# Varying a minibinder against a bacterial FCP1 homology domain

The site on this bacterial FCP1 homology domain-containing protein posed a mixed chemical problem. Its loops and helices placed arginine, lysine and histidine beside leucine, isoleucine and proline, so a binder had to accommodate charged, polar and oily groups within a small area.

Target sequence: MTTLRMSTLPKTWVLDVDGTIVVHNGHLRPVGDELLPGVKEFFASLPPQDVVVLLTARKKEIGPRLEAFLTDHHIRFDTILYGMPAGERILVNDCKPSGLPTAFAINKKRDEPLSIHVVRDETL

Starting binder, 63 residues in three helices: GTEGFTPEDRDMLANLMKVAEYIEKNDSASTPELERLEDQAAEAEQVAPNADDVLTEYARLLA

In silico complex, binder last:
């Protein structure tokens, strides 16, 4: 389990799809996409004011399949960016004037359970 | 059917059928060979102009 200590302000979640939310390339298997362990619990714990952006290498043309699957499994997202390149994903954000970090990145192991816990600290 | 498929669409379908055949024969266990077959199918998907139609045909053939 990964634990993050953050402010109480609403979060922007930038999440990978294949290997993070669904079994990696599950749409190419006979059974189709399947949720990974911990995903339902993670999304159930998200405050409604948090924004969810999904990033995927899947082509936009097959996007309706993914969106239907996520909707059928009650996985909330605000937008999906399709056709992302295969390389690294890099987040750059400014720190608060105090030096408090505002950018976090997690390298989750492919197809392992999604397990992230946010501790909200009113002092940050 | 495959009416209107480009050679790239047909290649995607062929690679998908290899994934399905492997899983049928190998009890769906994840192996380096399955990963390689899935990577090949994913590469074929990237260049197939009618990938959604190919996925529809794939599902029909597996039914």
């Amino acid at each position: 389990m990964t634990t993050l200590r953050m402010s109480t302000l609403p979060k922007t979640w930038v999440l990978d799809v294949d290997g993070t939310i669904v079994v990696h390339n599950g749409h190419l298997r006979p059974v189709g996409d399947e949720l990974l362990p911990g995903v339902k619990e993670f999304f159930a714990s998200l405050p409604p004011q948090d924004v969810v952006v999904l990033l995927t290498a899947r082509k936009k043309e097959i996007g309706p399949r993914l969106e239907a699957f996520l909707t059928d499994h009650h996985i909330r997202f605000d937008t999906i960016l399709y056709g992302m390149p295969a390389g690294e994903r890099i987040l750059v954000n400014d720190c608060k004037p105090s030096g408090l970090p505002t950018a976090f990145a997690i390298n989750k192991k492919r197809d392992e359970p999604l397990s992230i816990h946010v501790v909200r600290d009113e002092t940050l | 059917g495959t009416e209107g498929f480009t050679p790239e669409d047909r290649d995607m379908l062929a690679n998908l059928m290899k994934v399905a055949e492997y899983i049928e024969k190998n009890d769906s266990a994840s192996t380096p060979e399955l990963e390689r077959l899935e990577d090949q199918a994913a590469e074929a998907e990237q260049v197939a102009p009618n990938a959604d139609d190919v996925l529809t045909e794939y599902a029909r053939l597996l039914a």

All structures and outcomes described here were predicted by a model, and none was measured in an experiment.

## 1. Val19Glu + Glu45Phe

With Val19Glu + Glu45Phe, the modelled interaction got weaker than in the starting design. On the binder, Val19 in helix 1 had only grazed target Leu28 and Arg29, while Glu45 in helix 2 had hydrogen-bonded to target His27. The mutant could not be placed reliably. Phenylalanine cannot make that side-chain bond, but either mutation could have been responsible.

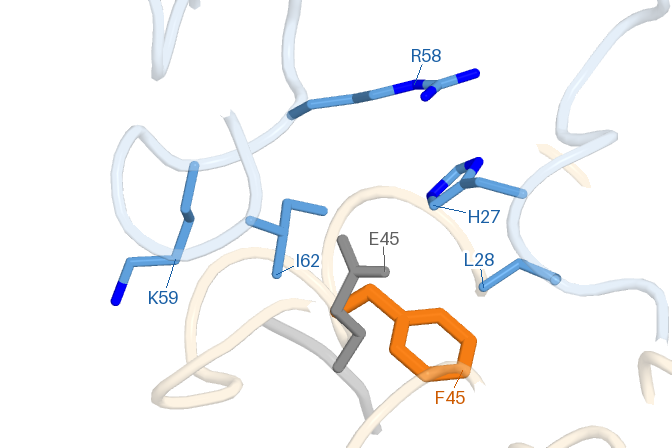
Glu45Phe near target His27, Leu28 and Lys59, with the old side chain gray, the new one orange and target residues blue. Throughout, dashed lines are the polar contacts of just the one model drawn; the discussion ignores those that don't recur across predictions.

## 2. Asp52Leu + Thr56Asp

Asp52Leu + Thr56Asp came out behind the starting design in the prediction. These helix 3 positions had engaged target Arg65, Asp52 through a salt bridge and a backbone hydrogen bond, and Thr56 through a hydrogen bond. No dependable pose emerged, suggesting that an acid one turn along the helix could not replace the original arrangement.

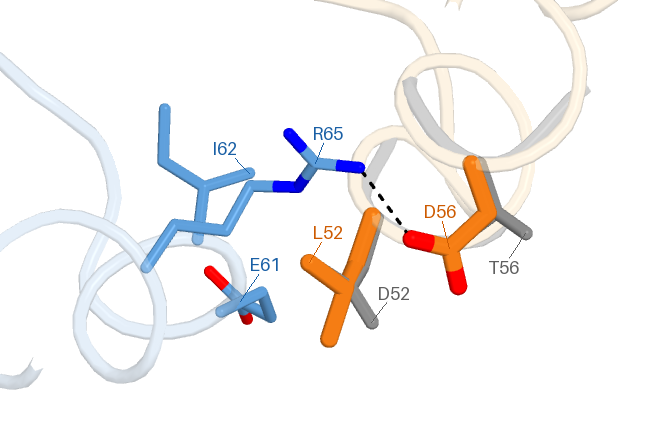
Asp52Leu + Thr56Asp beside target Glu61, Ile62 and Arg65.

## 3. Glu45Tyr

Glu45Tyr alone made the starting design less likely to bind, by the model. It replaced the helix 2 partner of target His27 with a large aromatic ring, and the binder's placement became uncertain. Tyrosine can also form hydrogen bonds, but it may have been too bulky for this spot.

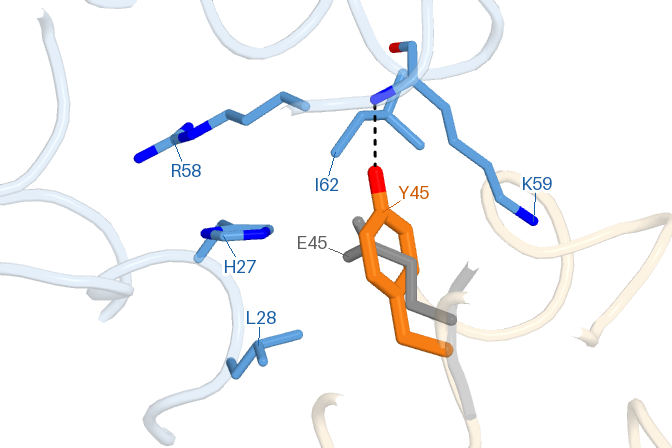
Glu45Tyr among target His27, Leu28, Arg58, Lys59 and Ile62.

## 4. Ala20Trp + Asp52His

The modelled interface deteriorated when Ala20Trp + Asp52His was applied to the starting design. Binder Ala20 in helix 1 had lightly brushed target Pro30, and Asp52 had paired with target Arg65. Histidine lacks the negative charge for that salt bridge, a plausible cost. Without a trustworthy pose, this mutant could not separate that effect from the bulk of tryptophan.

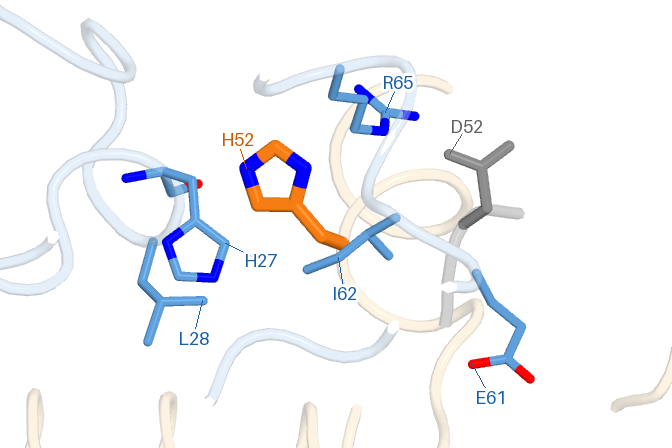
Asp52His, laid onto the earlier design's pose, near target Glu61, Ile62 and Arg65.

## 5. Glu45Arg

The Glu45Arg mutant was expected to be a weaker binder than the starting design. Glutamate had bonded to target His27, whereas the arginine version found no convincing position on the target. A long, positive side chain probably suited neither the space nor the charge near target Arg58 and Lys59.

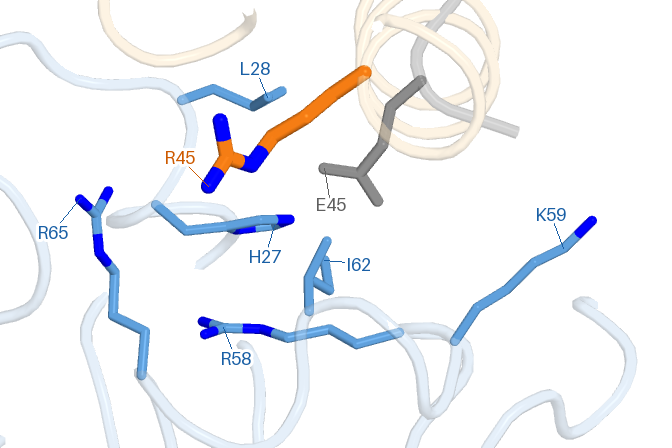
Glu45Arg with target His27, Arg58, Lys59 and Arg65.

## 6. Ala51Phe + Leu55Thr

Ala51Phe + Leu55Thr weakened the modelled interaction, leaving the starting design as the best so far. In helix 3, Ala51 had skimmed target Lys59 and Ile62, and Leu55 had rested against target Ile62 and Arg65. The new contacts could not be established. Crowding by phenylalanine and the smaller nonpolar surface of threonine were both possible causes.

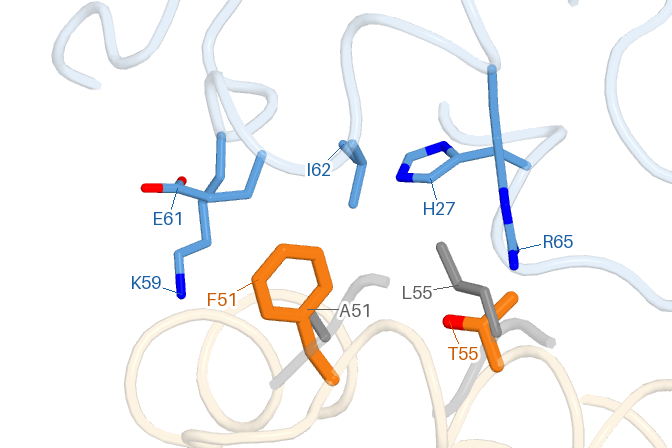
Ala51Phe + Leu55Thr near target Lys59, Glu61, Ile62 and Arg65.

## 7. Glu38Leu

Glu38Leu came out far ahead of the starting design in the prediction. Binder Glu38 in helix 2 had lain against target Arg29 and formed a salt bridge with it. Leucine gave up the charge pair but stayed against Arg29 and also reached target Leu28. Elsewhere, the backbone of binder Glu45 gained a hydrogen bond to target Lys59, while binder Ile23 lost contact with Arg29.

An exposed salt bridge competes with water, so covering the target's leucine and the hydrocarbon stem of its arginine was probably worth more. This mutant became the best design so far.

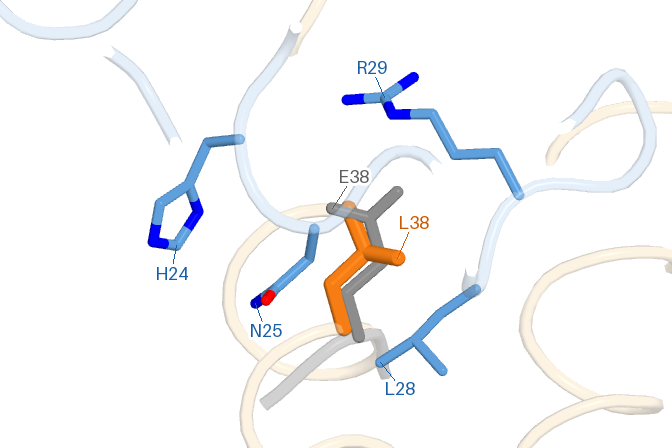
Glu38Leu beside target His24, Asn25, Leu28 and Arg29.

## 8. Asp39Ser + Ala51Glu

Adding Asp39Ser + Ala51Glu to the Glu38Leu design made the modelled interaction much weaker. Binder Asp39 in helix 2 had only marginal contact with target His24 and Asn25, as did Ala51 with target Lys59 and Ile62. The mutant had no reliable pose, and those faint contacts did not explain so large a drop. Repulsion between the new glutamate and target Glu61 was one possibility.

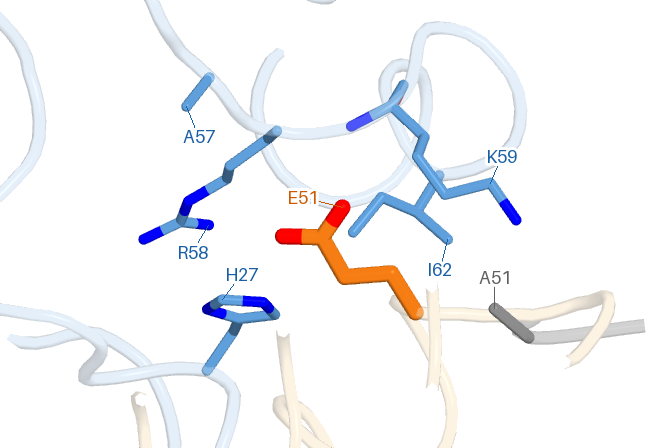
Ala51Glu, superimposed on the earlier design's pose, with target Ala57, Arg58, Lys59 and Ile62.

## 9. Glu45Val + Leu62Thr

With Glu45Val + Leu62Thr, the modelled interface improved over the Glu38Leu design. Binder Val45 lost the hydrogen bond to target His27, but nestled against target Leu28 and Lys59 and kept the backbone bond to Lys59. In helix 3, Thr62 scarcely reached target Pro30, which Leu62 had covered. Binder Tyr58 picked up Pro30, Leu38 added target Asn25, and Ile23 shifted from Pro30 to target Arg29.

Compact, nonpolar valine may have fitted where larger replacements had not, although its contribution was not isolated. Both mutations were carried forward.

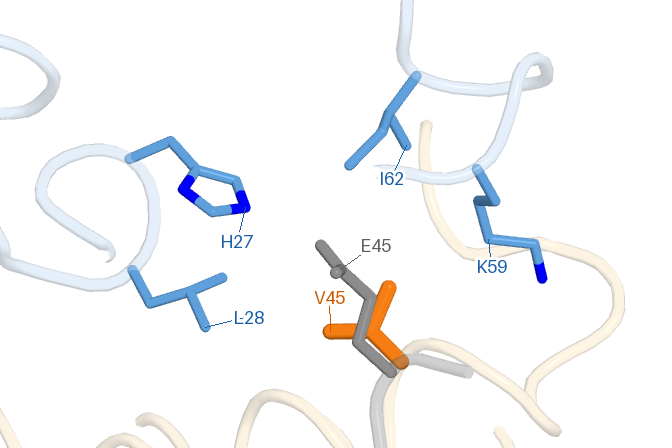
Glu45Val among target His27, Leu28, Lys59 and Ile62.

## 10. Ala51Met + Leu55Lys

Ala51Met + Leu55Lys fell far behind the best design so far in the prediction. The model could not settle on a bound arrangement. Lysine put a positive charge where binder Leu55 had met target Ile62 and Arg65, inviting repulsion. Methionine may also have crowded the spot where Ala51 had just reached target Lys59 and Ile62.

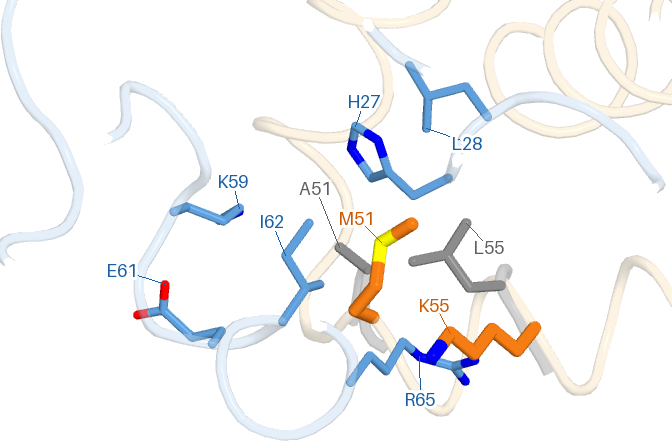
Ala51Met + Leu55Lys, laid onto the earlier design's pose, near target Leu28, Lys59, Ile62 and Arg65.

## 11. Thr56Tyr

By the model, Thr56Tyr was less likely to bind than the best design so far. Threonine in helix 3 had hydrogen-bonded to target Arg65, whereas tyrosine made only glancing contact. Both carry a hydroxyl, but tyrosine holds it much farther from the backbone, probably out of position for the arginine.

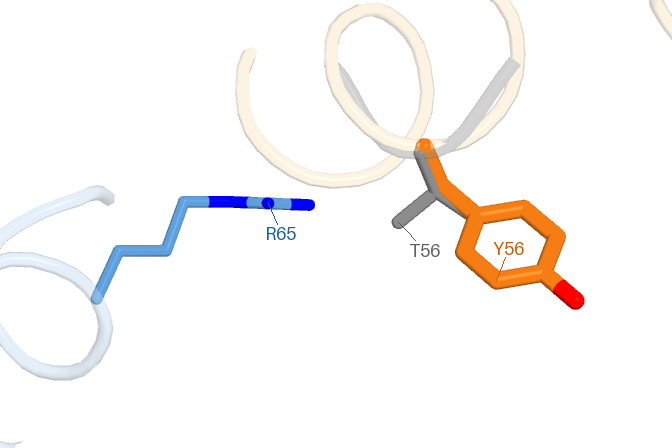
Thr56Tyr beside target Arg65.

## 12. Ala48Gln

The modelled interaction got much weaker when Ala48Gln was made in the best design so far. This binder loop position kept its backbone hydrogen bond to target Lys59. Binder Gln46 gained hydrogen bonds with target Ala57 and Lys59, while binder Tyr58 lost contact with target Pro30. These changes did not account for the size of the decline, though the loop may have favored a small residue.

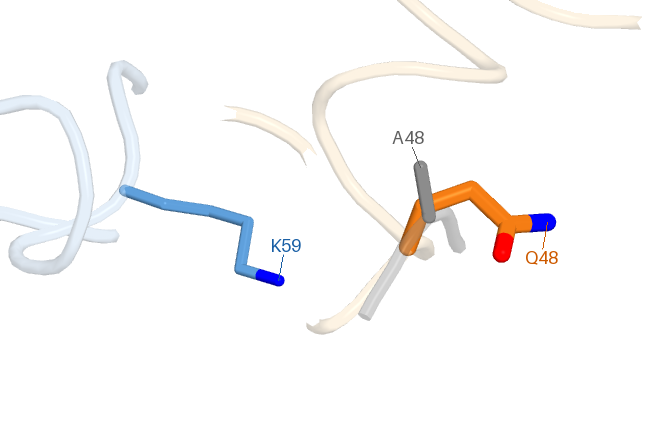
Ala48Gln next to target Lys59.

## 13. Leu16Phe + Leu34Val

Leu16Phe + Leu34Val was expected to be a much weaker binder than the best design so far. In helix 1, Phe16 sat against target Leu28 as leucine had, and position 34 in helix 2 remained at the fringe of target Arg29. Binder Ala20, Ile23 and Glu24 gained contact with target Pro30, but Ile23 and Tyr58 came away from Arg29, and Leu55 from target Arg65. The larger ring may have tilted the binder, although an effect of valine could not be excluded.

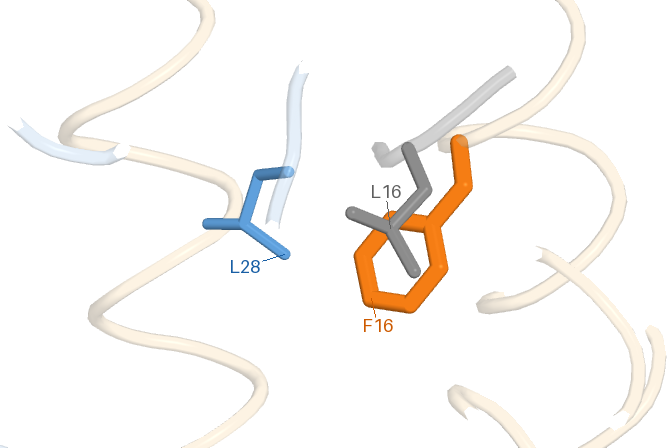
Leu16Phe beside target Leu28.

## 14. Leu38Ala + Leu55Tyr

With Leu38Ala + Leu55Tyr, the modelled interface deteriorated sharply from the best design so far, and no credible pose remained. Binder Leu38 had spanned target Asn25, Leu28 and Arg29, a surface that alanine was probably too short to cover. Tyrosine also brought a rigid ring to where Leu55 had met target Ile62 and Arg65, so the cost may have been shared.

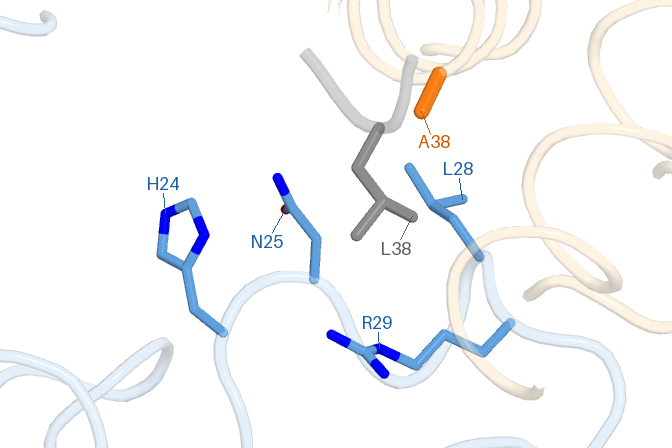
Leu38Ala, placed on the earlier design's pose, with target His24, Asn25, Leu28 and Arg29.

## 15. Asp27Gly + Leu55Met

Asp27Gly + Leu55Met strengthened the modelled interaction over the best design so far. Binder Met55 stayed against target Arg65 and exchanged target Ile62 for Leu28. Binder loop position 27 had no steady target contact before or after, but its neighbor Ser28 gained a backbone hydrogen bond to target Arg29. Binder Gln46 also bonded to the backbone of target Ala57.

Glycine may have freed the loop, and flexible methionine may have followed the surface more closely, but neither was tested alone. Both were carried forward.

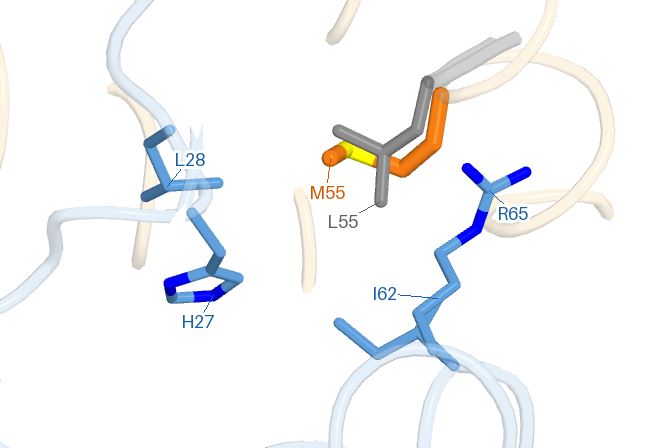
Leu55Met among target His27, Leu28, Ile62 and Arg65.

## 16. Ala20Trp

Ala20Trp came out about level with the best design so far in the prediction and was not kept. Tryptophan in helix 1 lay against target Pro30, which alanine had hardly reached, yet the added contact brought no clear benefit. This tolerance pointed to Asp52His as the likelier cause of the decline in mutant 4, although the surrounding sequence differed.

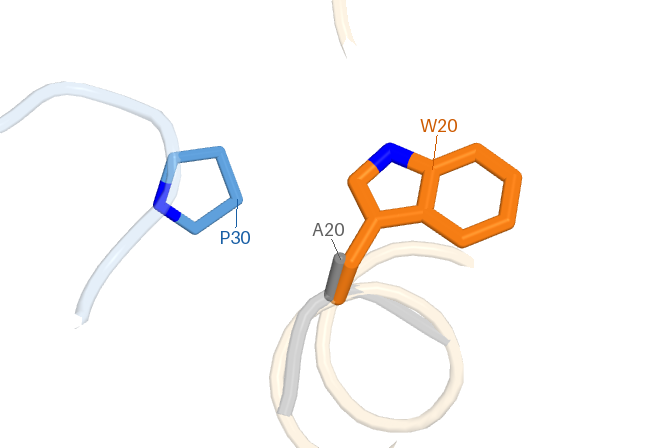
Ala20Trp beside target Pro30.

## The best design and what the target favors

Mutant 15 was the best overall, far ahead of the start in the prediction and with a confidently modelled interface. It carried Asp27Gly + Glu38Leu + Glu45Val + Leu55Met + Leu62Thr.

Final sequence: GTEGFTPEDRDMLANLMKVAEYIEKNGSASTPELERLLDQAAEAVQVAPNADDVMTEYARLTA

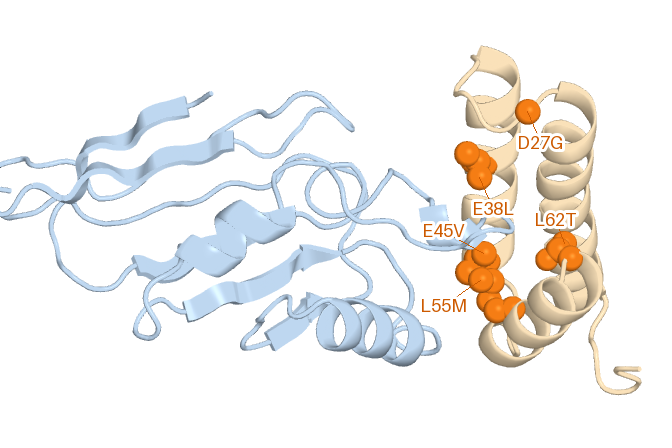
The whole final complex, with the target pale blue, the binder pale orange and side chains that differ from the start as orange spheres.

The predictions favor nonpolar cover over target Leu28 and Arg29, supplied by binder Leu16, Ile23, Leu38, Met55 and Tyr58, with Tyr58 also bonding to the Leu28 backbone. Leucine at binder position 38 has the clearest support, even at the price of a salt bridge. In the final model, binder Glu35 paired with Arg29 instead. Compact valine at 45 and flexible methionine at 55 also appear suitable, on the evidence of paired mutations.

Around that patch, the predictions favor short polar side chains, binder Asp52 and Thr56, facing target Arg65, along with backbone hydrogen bonds to target Arg29, Lys59 and Glu61. They favor keeping alanine at binder position 48 and, less certainly, at 51. They argue against aromatic residues or arginine at 45 and tyrosine at 56. From paired mutations only, they also argue against phenylalanine at 16, loss of the acid at 52, and polar, charged or aromatic replacements at 55.